# Tuning a minibinder against a copper-binding helical bundle

The target is a four-helix bundle copper-binding protein from Bacillus weihaiensis: MYTKAYKEEWNVNHQQIQECIQACIEAMTASNACYSACLEEDHVKEMTECIKLDRECADICRVAITSMQTHSPFMMEICKLCADVCEACAKECDKHPHDHCRKCAEACYRCANLCRNMSA

The starting binder has 93 residues: GDEDLPPEERKRYKAFAKNAIRTFGATLEVLEERVEKADSPEKLESVRERLASALRAFVEEVKRHVPKKARAKVFRKFARKLGKRIEKIRERV

Folding the sequences together gives this model.
């Protein structure tokens, strides 16, 4: 009875982890790109908080990726922090009209949602 | 009956939907502020574009993470919780 349901649940969990890893890769990439683009804006002083959060988001995403790939016993705590940082980054990016901010916000929100599901 | 899905699958999609709706609310919070601060048609158009992209992303995430027979329930919950706020933004932009 439980054998088939258990195997299907196990397969879904592995797919969930792989999708979360991919979302973190995309968020890290978008945050790094946004970081660089913000530094080239004419109004760079208005982008200060976005620049700071882009850095924080990319860094924690990298740690979350490694923790999931290595099956860290701290994976859930790390993903919870990653979700919070990605959400903060996304909210800050949403304040700005630039395409790089919009792309970053979308990647970071998706990452936050999947990371929060991992920590539940 | 009321339990058409395995309990674990039901728990997972409900947790996902709750988080996705919460995150959409965070986007709306910022977009509402941008609409209030907007002093040009270009700023309002940027909000409209972001709202459209956020809606498209939400639909795609639901398709990816919610079983087909539960999607209507998730979309109804989304509309119930956020629909008025979304329409208010659309009227302004």
């Amino acid at each position: 009875m439980y054998t088939k349901a258990y195997k299907e649940e196990w397969n879904v969990n592995h797919q969930q982890i792989q999708e979360c890893i991919q979302a973190c890769i995309e968020a890290m990439t978008a945050s790094n790109a946004c970081y660089s683009a913000c530094l080239e804006e004419d109004h760079v002083k208005e982008m200060t908080e976005c620049i700071k959060l882009d850095r924080e988001c990319a860094d924690i995403c990298r740690v979350a990726i490694t923790s999931m790939q290595t099956h860290s016993p701290f994976m859930m705590e790390i993903c919870k922090l990653c979700a919070d940082v990605c959400e903060a980054c996304a909210k800050e990016c949403d304040k700005h009209p630039h395409d790089h901010c919009r792309k970053c916000a979308e990647a970071c929100y998706r990452c936050a949602n999947l990371c929060r599901n991992m920590s539940a | 009956g009321d339990e058409d899905l395995p309990p674990e699958e039901r728990k997972r999609y409900k947790a996902f939907a709750k988080n996705a709706i919460r995150t959409f609310g965070a986007t709306l919070e910022v977009l509402e502020e941008r609409v209030e601060k907007a002093d040009s048609p270009e700023k309002l158009e940027s909000v409209r574009e972001r709202l459209a992209s956020a809606l498209r992303a939400f639909v795609e995430e639901v398709k990816r993470h919610v079983p087909k027979k539960a999607r209507a329930k998730v979309f109804r919950k989304f509309a119930r919780k956020l629909g008025k706020r979304i329409e208010k933004i659309r009227e302004r932009v």

The site is a mostly helical surface that includes the target's acidic D94 and E106, basic K91, K95 and R110, aromatic Y109, and polar N113 and N117. The binder meets it with its first and second helices. Every structure and binding outcome here is computed, not measured. Each trial modifies the best design so far, called the parent.

## 1. V to W at position 30

The binder's V30, on helix 1, nestles against the target's K91, D94 and K95. How does a tryptophan variant compare with the parent in affinity?

Prediction: It falls far short, and no reliable pose emerges. The indole ring is probably too large for this spot.

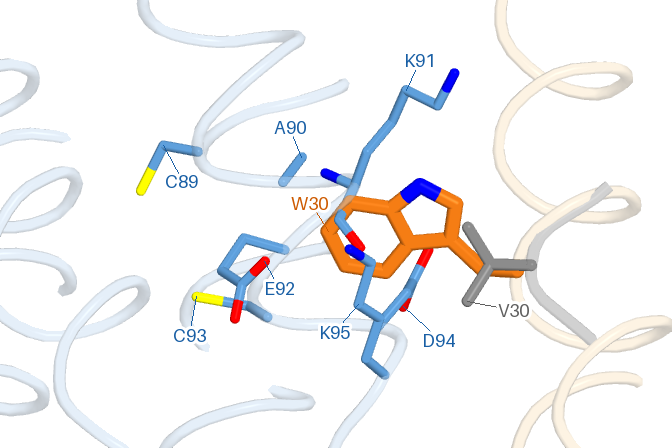
V to W at position 30, overlaid on the parent's pose, with the old side chain gray, the new one orange, and target residues including K91, D94 and K95 blue. In every panel, a dashed line is a polar contact in that particular model; the text follows the consensus of the predictions, so the two can differ.

## 2. T to R at position 27, H to N at position 65

The binder's T27, on helix 1, hydrogen-bonds to the target's D94, while H65, on helix 2, hydrogen-bonds to its E19. Do these substitutions disrupt association?

Prediction: No, they promote it, and both carry forward. R27 forms salt bridges with D94 and E106 and lies against Y109, while N65 only grazes the target's L114. The binder's R50 trades its E106 salt bridge for hydrogen bonds to the target backbone at C93, D94 and H96. A long, positive side chain plausibly suits these acids, though neither substitution is tested alone.

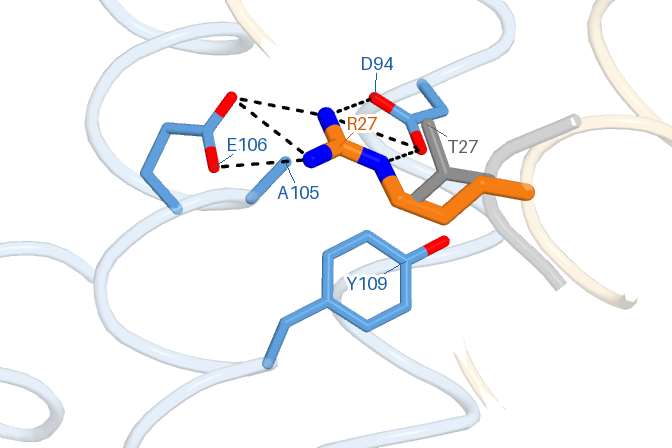
T to R at position 27, with the target's D94, E106 and Y109.

## 3. L to N at position 82

The binder's L82, on helix 3, has no lasting contact with the target. Does asparagine compromise binding?

Prediction: No, binding is about the same, and the parent stays. N82 also sits clear of the target, which probably explains the indifference.

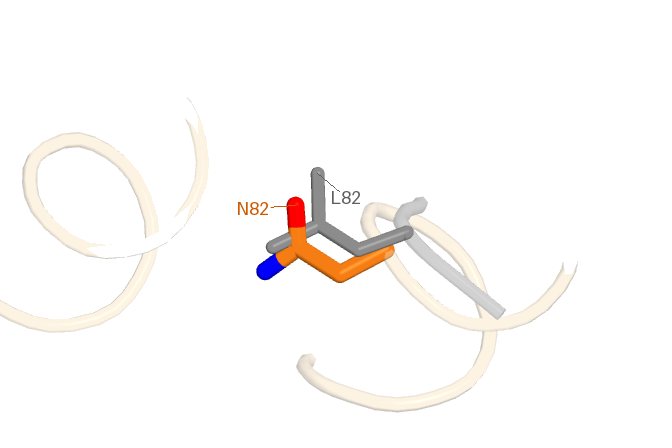
L to N at position 82, with no target residue near enough to draw.

## 4. R to Y at position 12

In the parent, R12 on helix 1 rests against the target's Q16. Does tyrosine compromise recognition?

Prediction: No, recognition improves, making this the new parent. Y12 keeps the Q16 contact, reaches the target's N117 and adds a backbone hydrogen bond with it. The flat ring may settle against these amides better than flexible arginine.

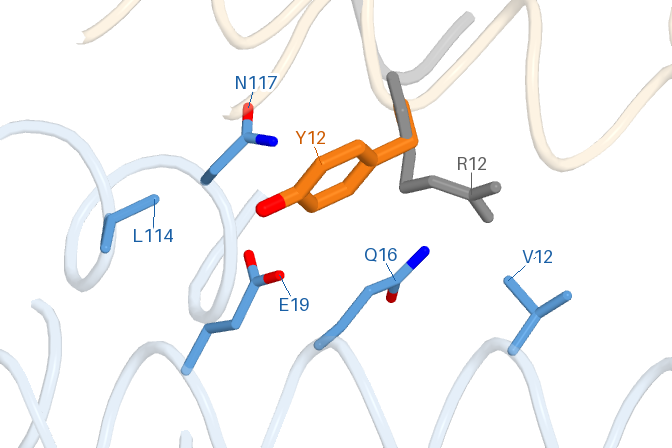
R to Y at position 12, with target residues including Q16 and N117.

## 5. R to Y at position 27, S to V at position 53

The binder's R27 bridges the target's D94 and E106, and S53, on helix 2, hydrogen-bonds to E106. Does binding drop with tyrosine and valine?

Prediction: Yes, it drops sharply, leaving no dependable pose. Both substitutions remove partners of E106, a plausible cause, but their effects cannot be separated.

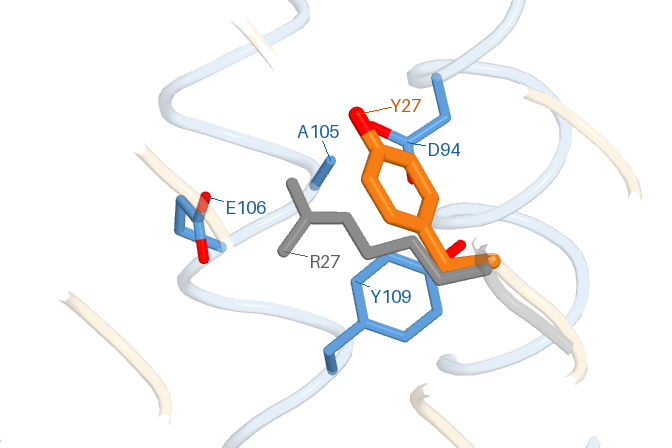
R to Y at position 27, overlaid on the parent's pose, with the target's D94, E106 and Y109.

## 6. R to I at position 27

Besides its salt bridges, the binder's R27 leans on the target's Y109. Does isoleucine improve or worsen binding?

Prediction: It worsens it greatly, and the pose becomes uncertain. This substitution isolates position 27, suggesting that hydrophobic contact cannot replace arginine's charge and reach.

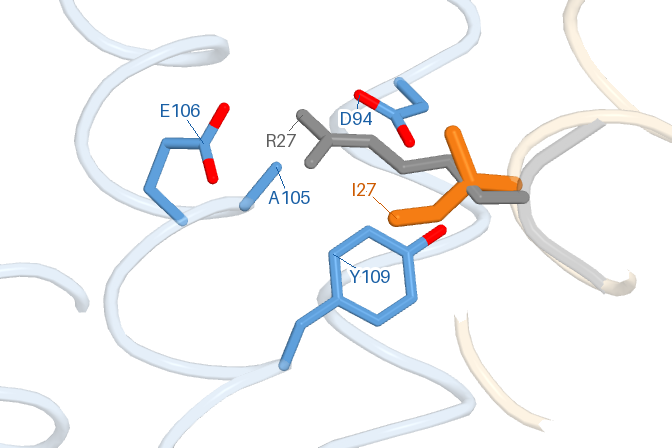
R to I at position 27, overlaid on the parent's pose, with the target's D94, E106 and Y109.

## 7. V to L at position 30

The binder's V30 touches the target's K91, D94 and K95. How does the slightly larger leucine compare?

Prediction: It falls well short of the parent. L30 retains only the K91 contact. As with tryptophan, extra bulk seems to spoil a close fit.

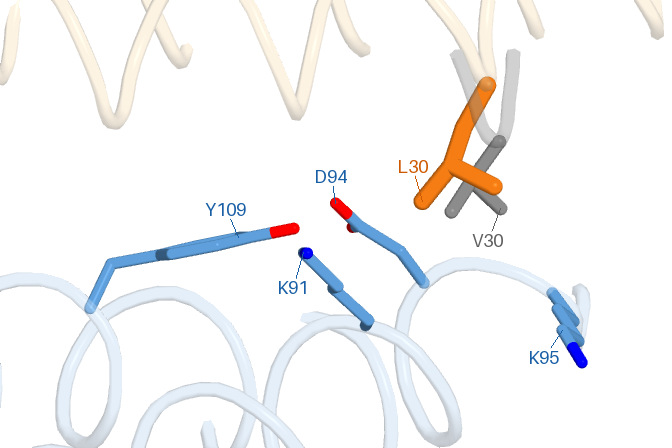
V to L at position 30, with the target's K91, D94, K95 and Y109.

## 8. E to I at position 9, R to L at position 64

The binder's E9, on helix 1, brushes the target's V12, and R64, on helix 2, sits near the similarly charged R110. Do these substitutions disrupt association?

Prediction: Yes, severely. I9 still brushes V12, L64 makes no lasting contact, and the binder's Y12 loses its backbone hydrogen bond with N117. Removing a repulsion might be expected to help, and the contacts do not explain so large a loss.

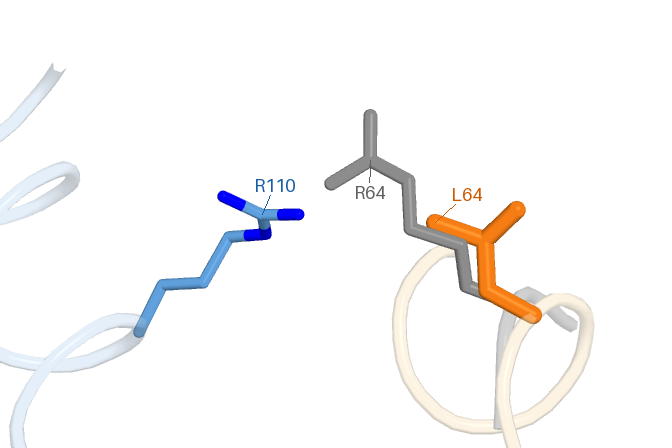
R to L at position 64, with the target's R110.

## 9. A to I at position 57

The binder's A57, on helix 2, just reaches the target's E106. Does isoleucine compromise binding?

Prediction: Yes, binding is weaker. I57 presses against E106, while the binder's Y12 loses touch with N117. Bulk beside this acid may shift the binder enough to loosen a distant contact.

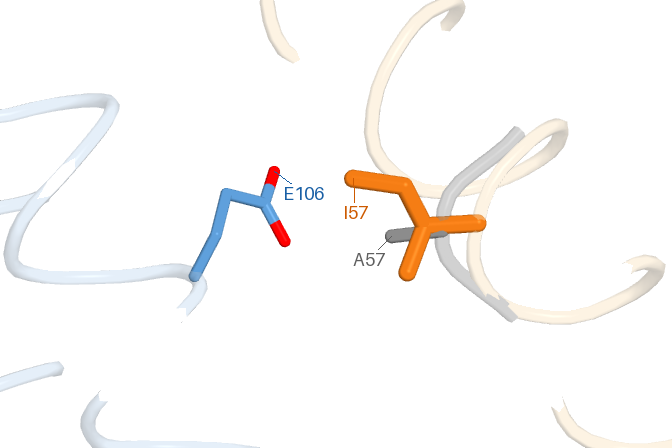
A to I at position 57, with the target's E106.

## 10. S to N at position 53, E to A at position 61

On helix 2, S53 hydrogen-bonds to the target's E106 and E61 forms a salt bridge with its R110. Does this pair of substitutions compromise recognition?

Prediction: Yes, recognition suffers. N53 only skims the target's R102 and E106, and A61 loses contact. Either missing polar interaction could be responsible.

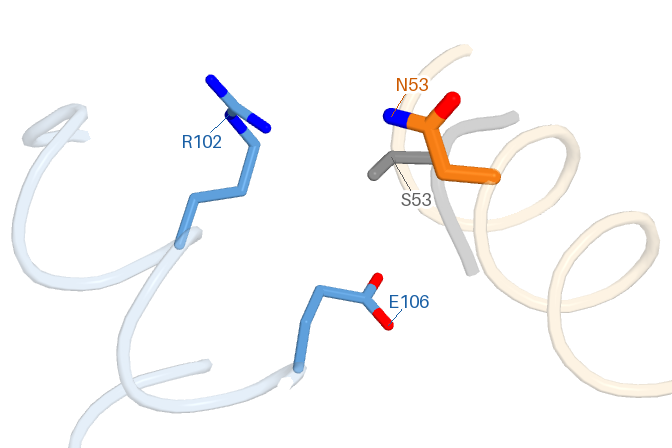
S to N at position 53, with the target's R102 and E106.

## 11. E to P at position 8, R to W at position 34

On helix 1, E8 lies near the target's similarly charged E9, while R34 touches its K95 and hydrogen-bonds to the D94 backbone. Does binding drop with proline and tryptophan?

Prediction: Yes, steeply. P8 contacts E9, and W34 keeps K95 but lacks the hydrogen bond. Other helix 1 contacts appear, but hydrogen bonds with the target's N113 and N117 are lost. Proline may distort the helix, or tryptophan may be a poor stand-in for arginine.

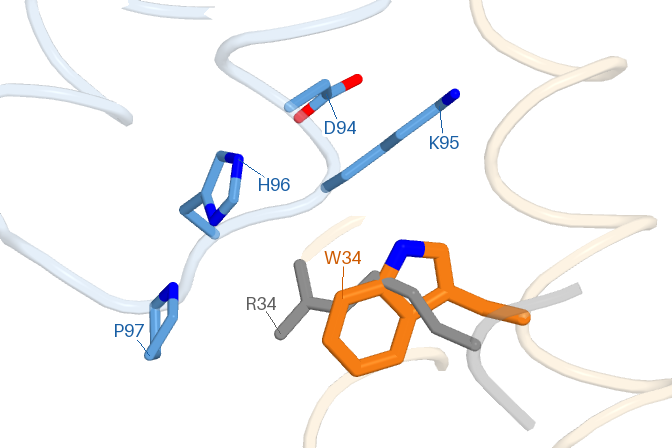
R to W at position 34, with the target's D94, K95, H96 and P97.

## 12. R to V at position 27

The binder's R27 spans the target's D94, E106 and Y109. Does valine improve or worsen binding?

Prediction: It worsens it considerably, with no trustworthy pose. Like isoleucine, valine is short and uncharged, so it presumably leaves the acids unsatisfied.

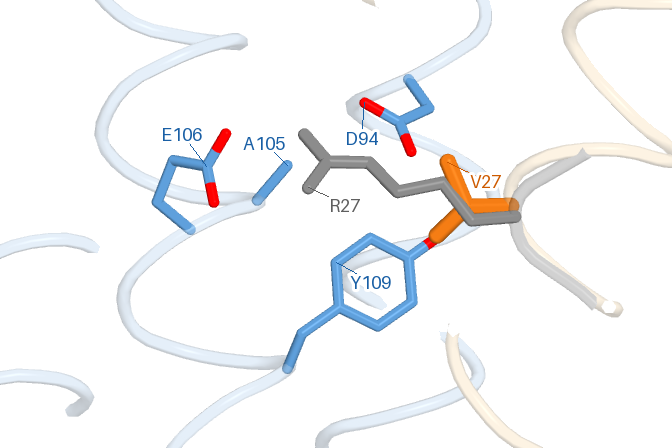
R to V at position 27, overlaid on the parent's pose, with the target's D94, E106 and Y109.

## 13. V to L at position 30, E to M at position 61

The binder's V30 sits among the target's K91, D94 and K95, and E61 pairs with its R110. How does this double variant compare with the parent?

Prediction: It falls far behind. L30 touches only D94, and M61 contacts R110 without a salt bridge. Leucine alone is predicted to be very costly in trial 7, so methionine's share is unclear.

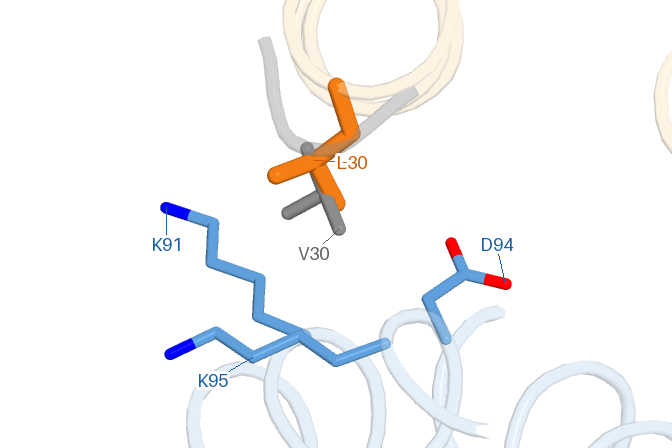
V to L at position 30, with the target's K91, D94 and K95.

## 14. V to S at position 30, E to D at position 61

Again, the binder's V30 meets the target's K91, D94 and K95, and E61 its R110. Do smaller side chains disrupt association?

Prediction: Yes, badly. S30 scarcely reaches K91 and D94, and the binder's Y12 loses its backbone hydrogen bond with N117. Because D61 preserves the salt bridge, underfilling position 30 is the likelier cause, though it is not isolated.

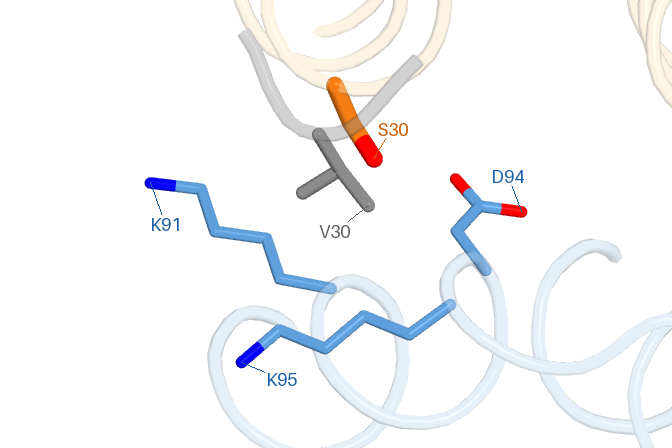
V to S at position 30, with the target's K91, D94 and K95.

## 15. F to W at position 16, L to N at position 82

The binder's F16, on helix 1, touches the target's L114 and makes a backbone hydrogen bond with N117, while L82 lies away from the interface. Do these substitutions compromise binding?

Prediction: No, they strengthen it, and both carry forward. W16 keeps the hydrogen bond and now rests on the target's N113, although the binder's N19 and S53 lose their hydrogen bonds. N82 remains out of contact and looks neutral in trial 3, so the broader ring at 16 probably supplies the gain.

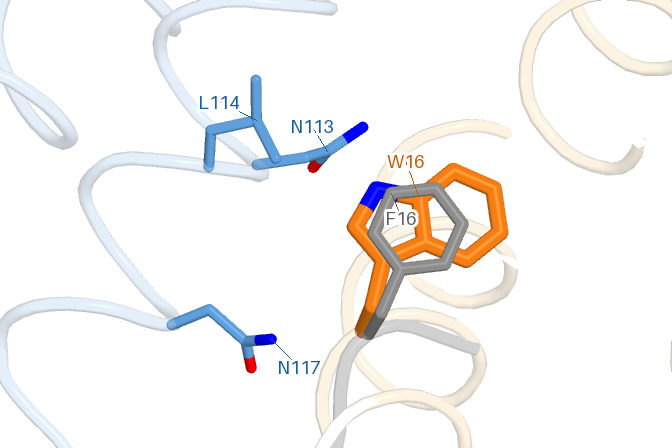
F to W at position 16, with the target's N113, L114 and N117.

## 16. A to G at position 15, R to M at position 27

On helix 1, A15 grazes the target's N117, and R27 bridges its D94 and E106. Does this variant compromise recognition?

Prediction: Yes, heavily. The binder adopts a different pose, with M27 against the target's I78 and G15 out of contact. Methionine offers length without charge, which fits the other losses at 27, but glycine may also weaken the helix.

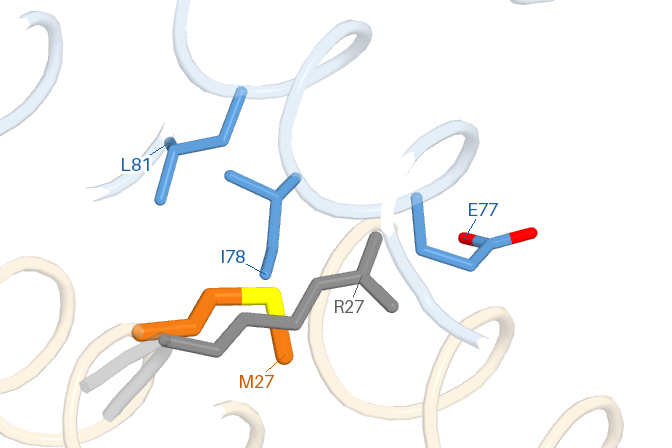
R to M at position 27, with the parent overlaid on the new pose beside the target's E77, I78 and L81.

## 17. R to Q at position 50, A to E at position 57

On helix 2, R50 forms a salt bridge with the target's D94, hydrogen-bonds to its backbone at C93, D94 and H96, and touches R102. A57 lightly meets E106. Does binding drop with glutamine and glutamate?

Prediction: Yes, it drops a long way. Q50 hydrogen-bonds only to D94, E57 brings negative charge up against E106, and the binder's R27 loses its E106 salt bridge. Both substitutions probably make the binder a poorer match for this acidic patch.

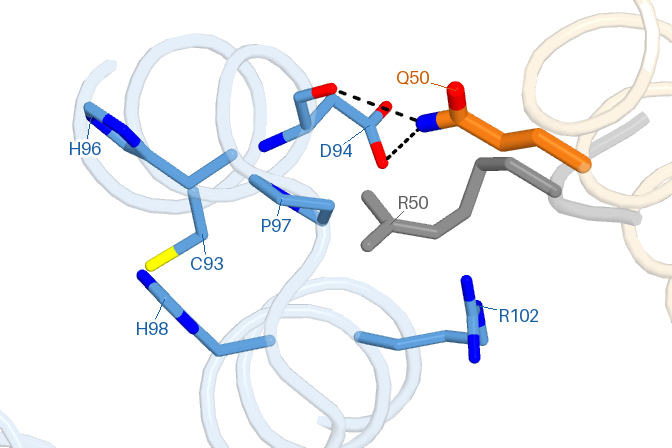
R to Q at position 50, with target residues including C93, D94, H96 and R102.

## What this target wants

The best design comes from trial 15 and is predicted to bind far better than the start, with a confidently modelled interface. It carries Y12, W16, R27, N65 and N82: GDEDLPPEERKYYKAWAKNAIRTFGARLEVLEERVEKADSPEKLESVRERLASALRAFVEEVKRNVPKKARAKVFRKFARKNGKRIEKIRERV

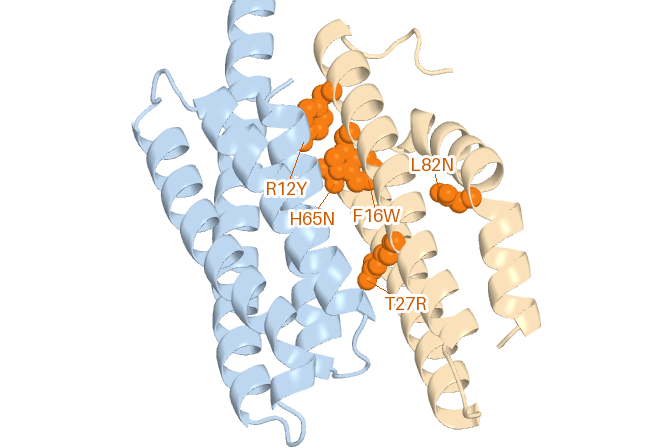
The final complex, with the target pale blue, the binder pale orange, and side chains that differ from the start as orange spheres.

The predictions favor arginine at binder position 27, reaching the target's D94 and E106, and valine at 30, fitted against K91, D94 and K95. Aromatic rings are favored at 12 and 16, with tyrosine by the target's Q16 and N117 and tryptophan by N113. They also support keeping the binder's R34 and R50 for backbone hydrogen bonds around D94, and an acid at 61 opposite the target's R110, though these are only tested alongside other substitutions.

The predictions argue against uncharged replacements at 27, larger or smaller side chains at 30, and bulk or negative charge at 57 beside the target's E106.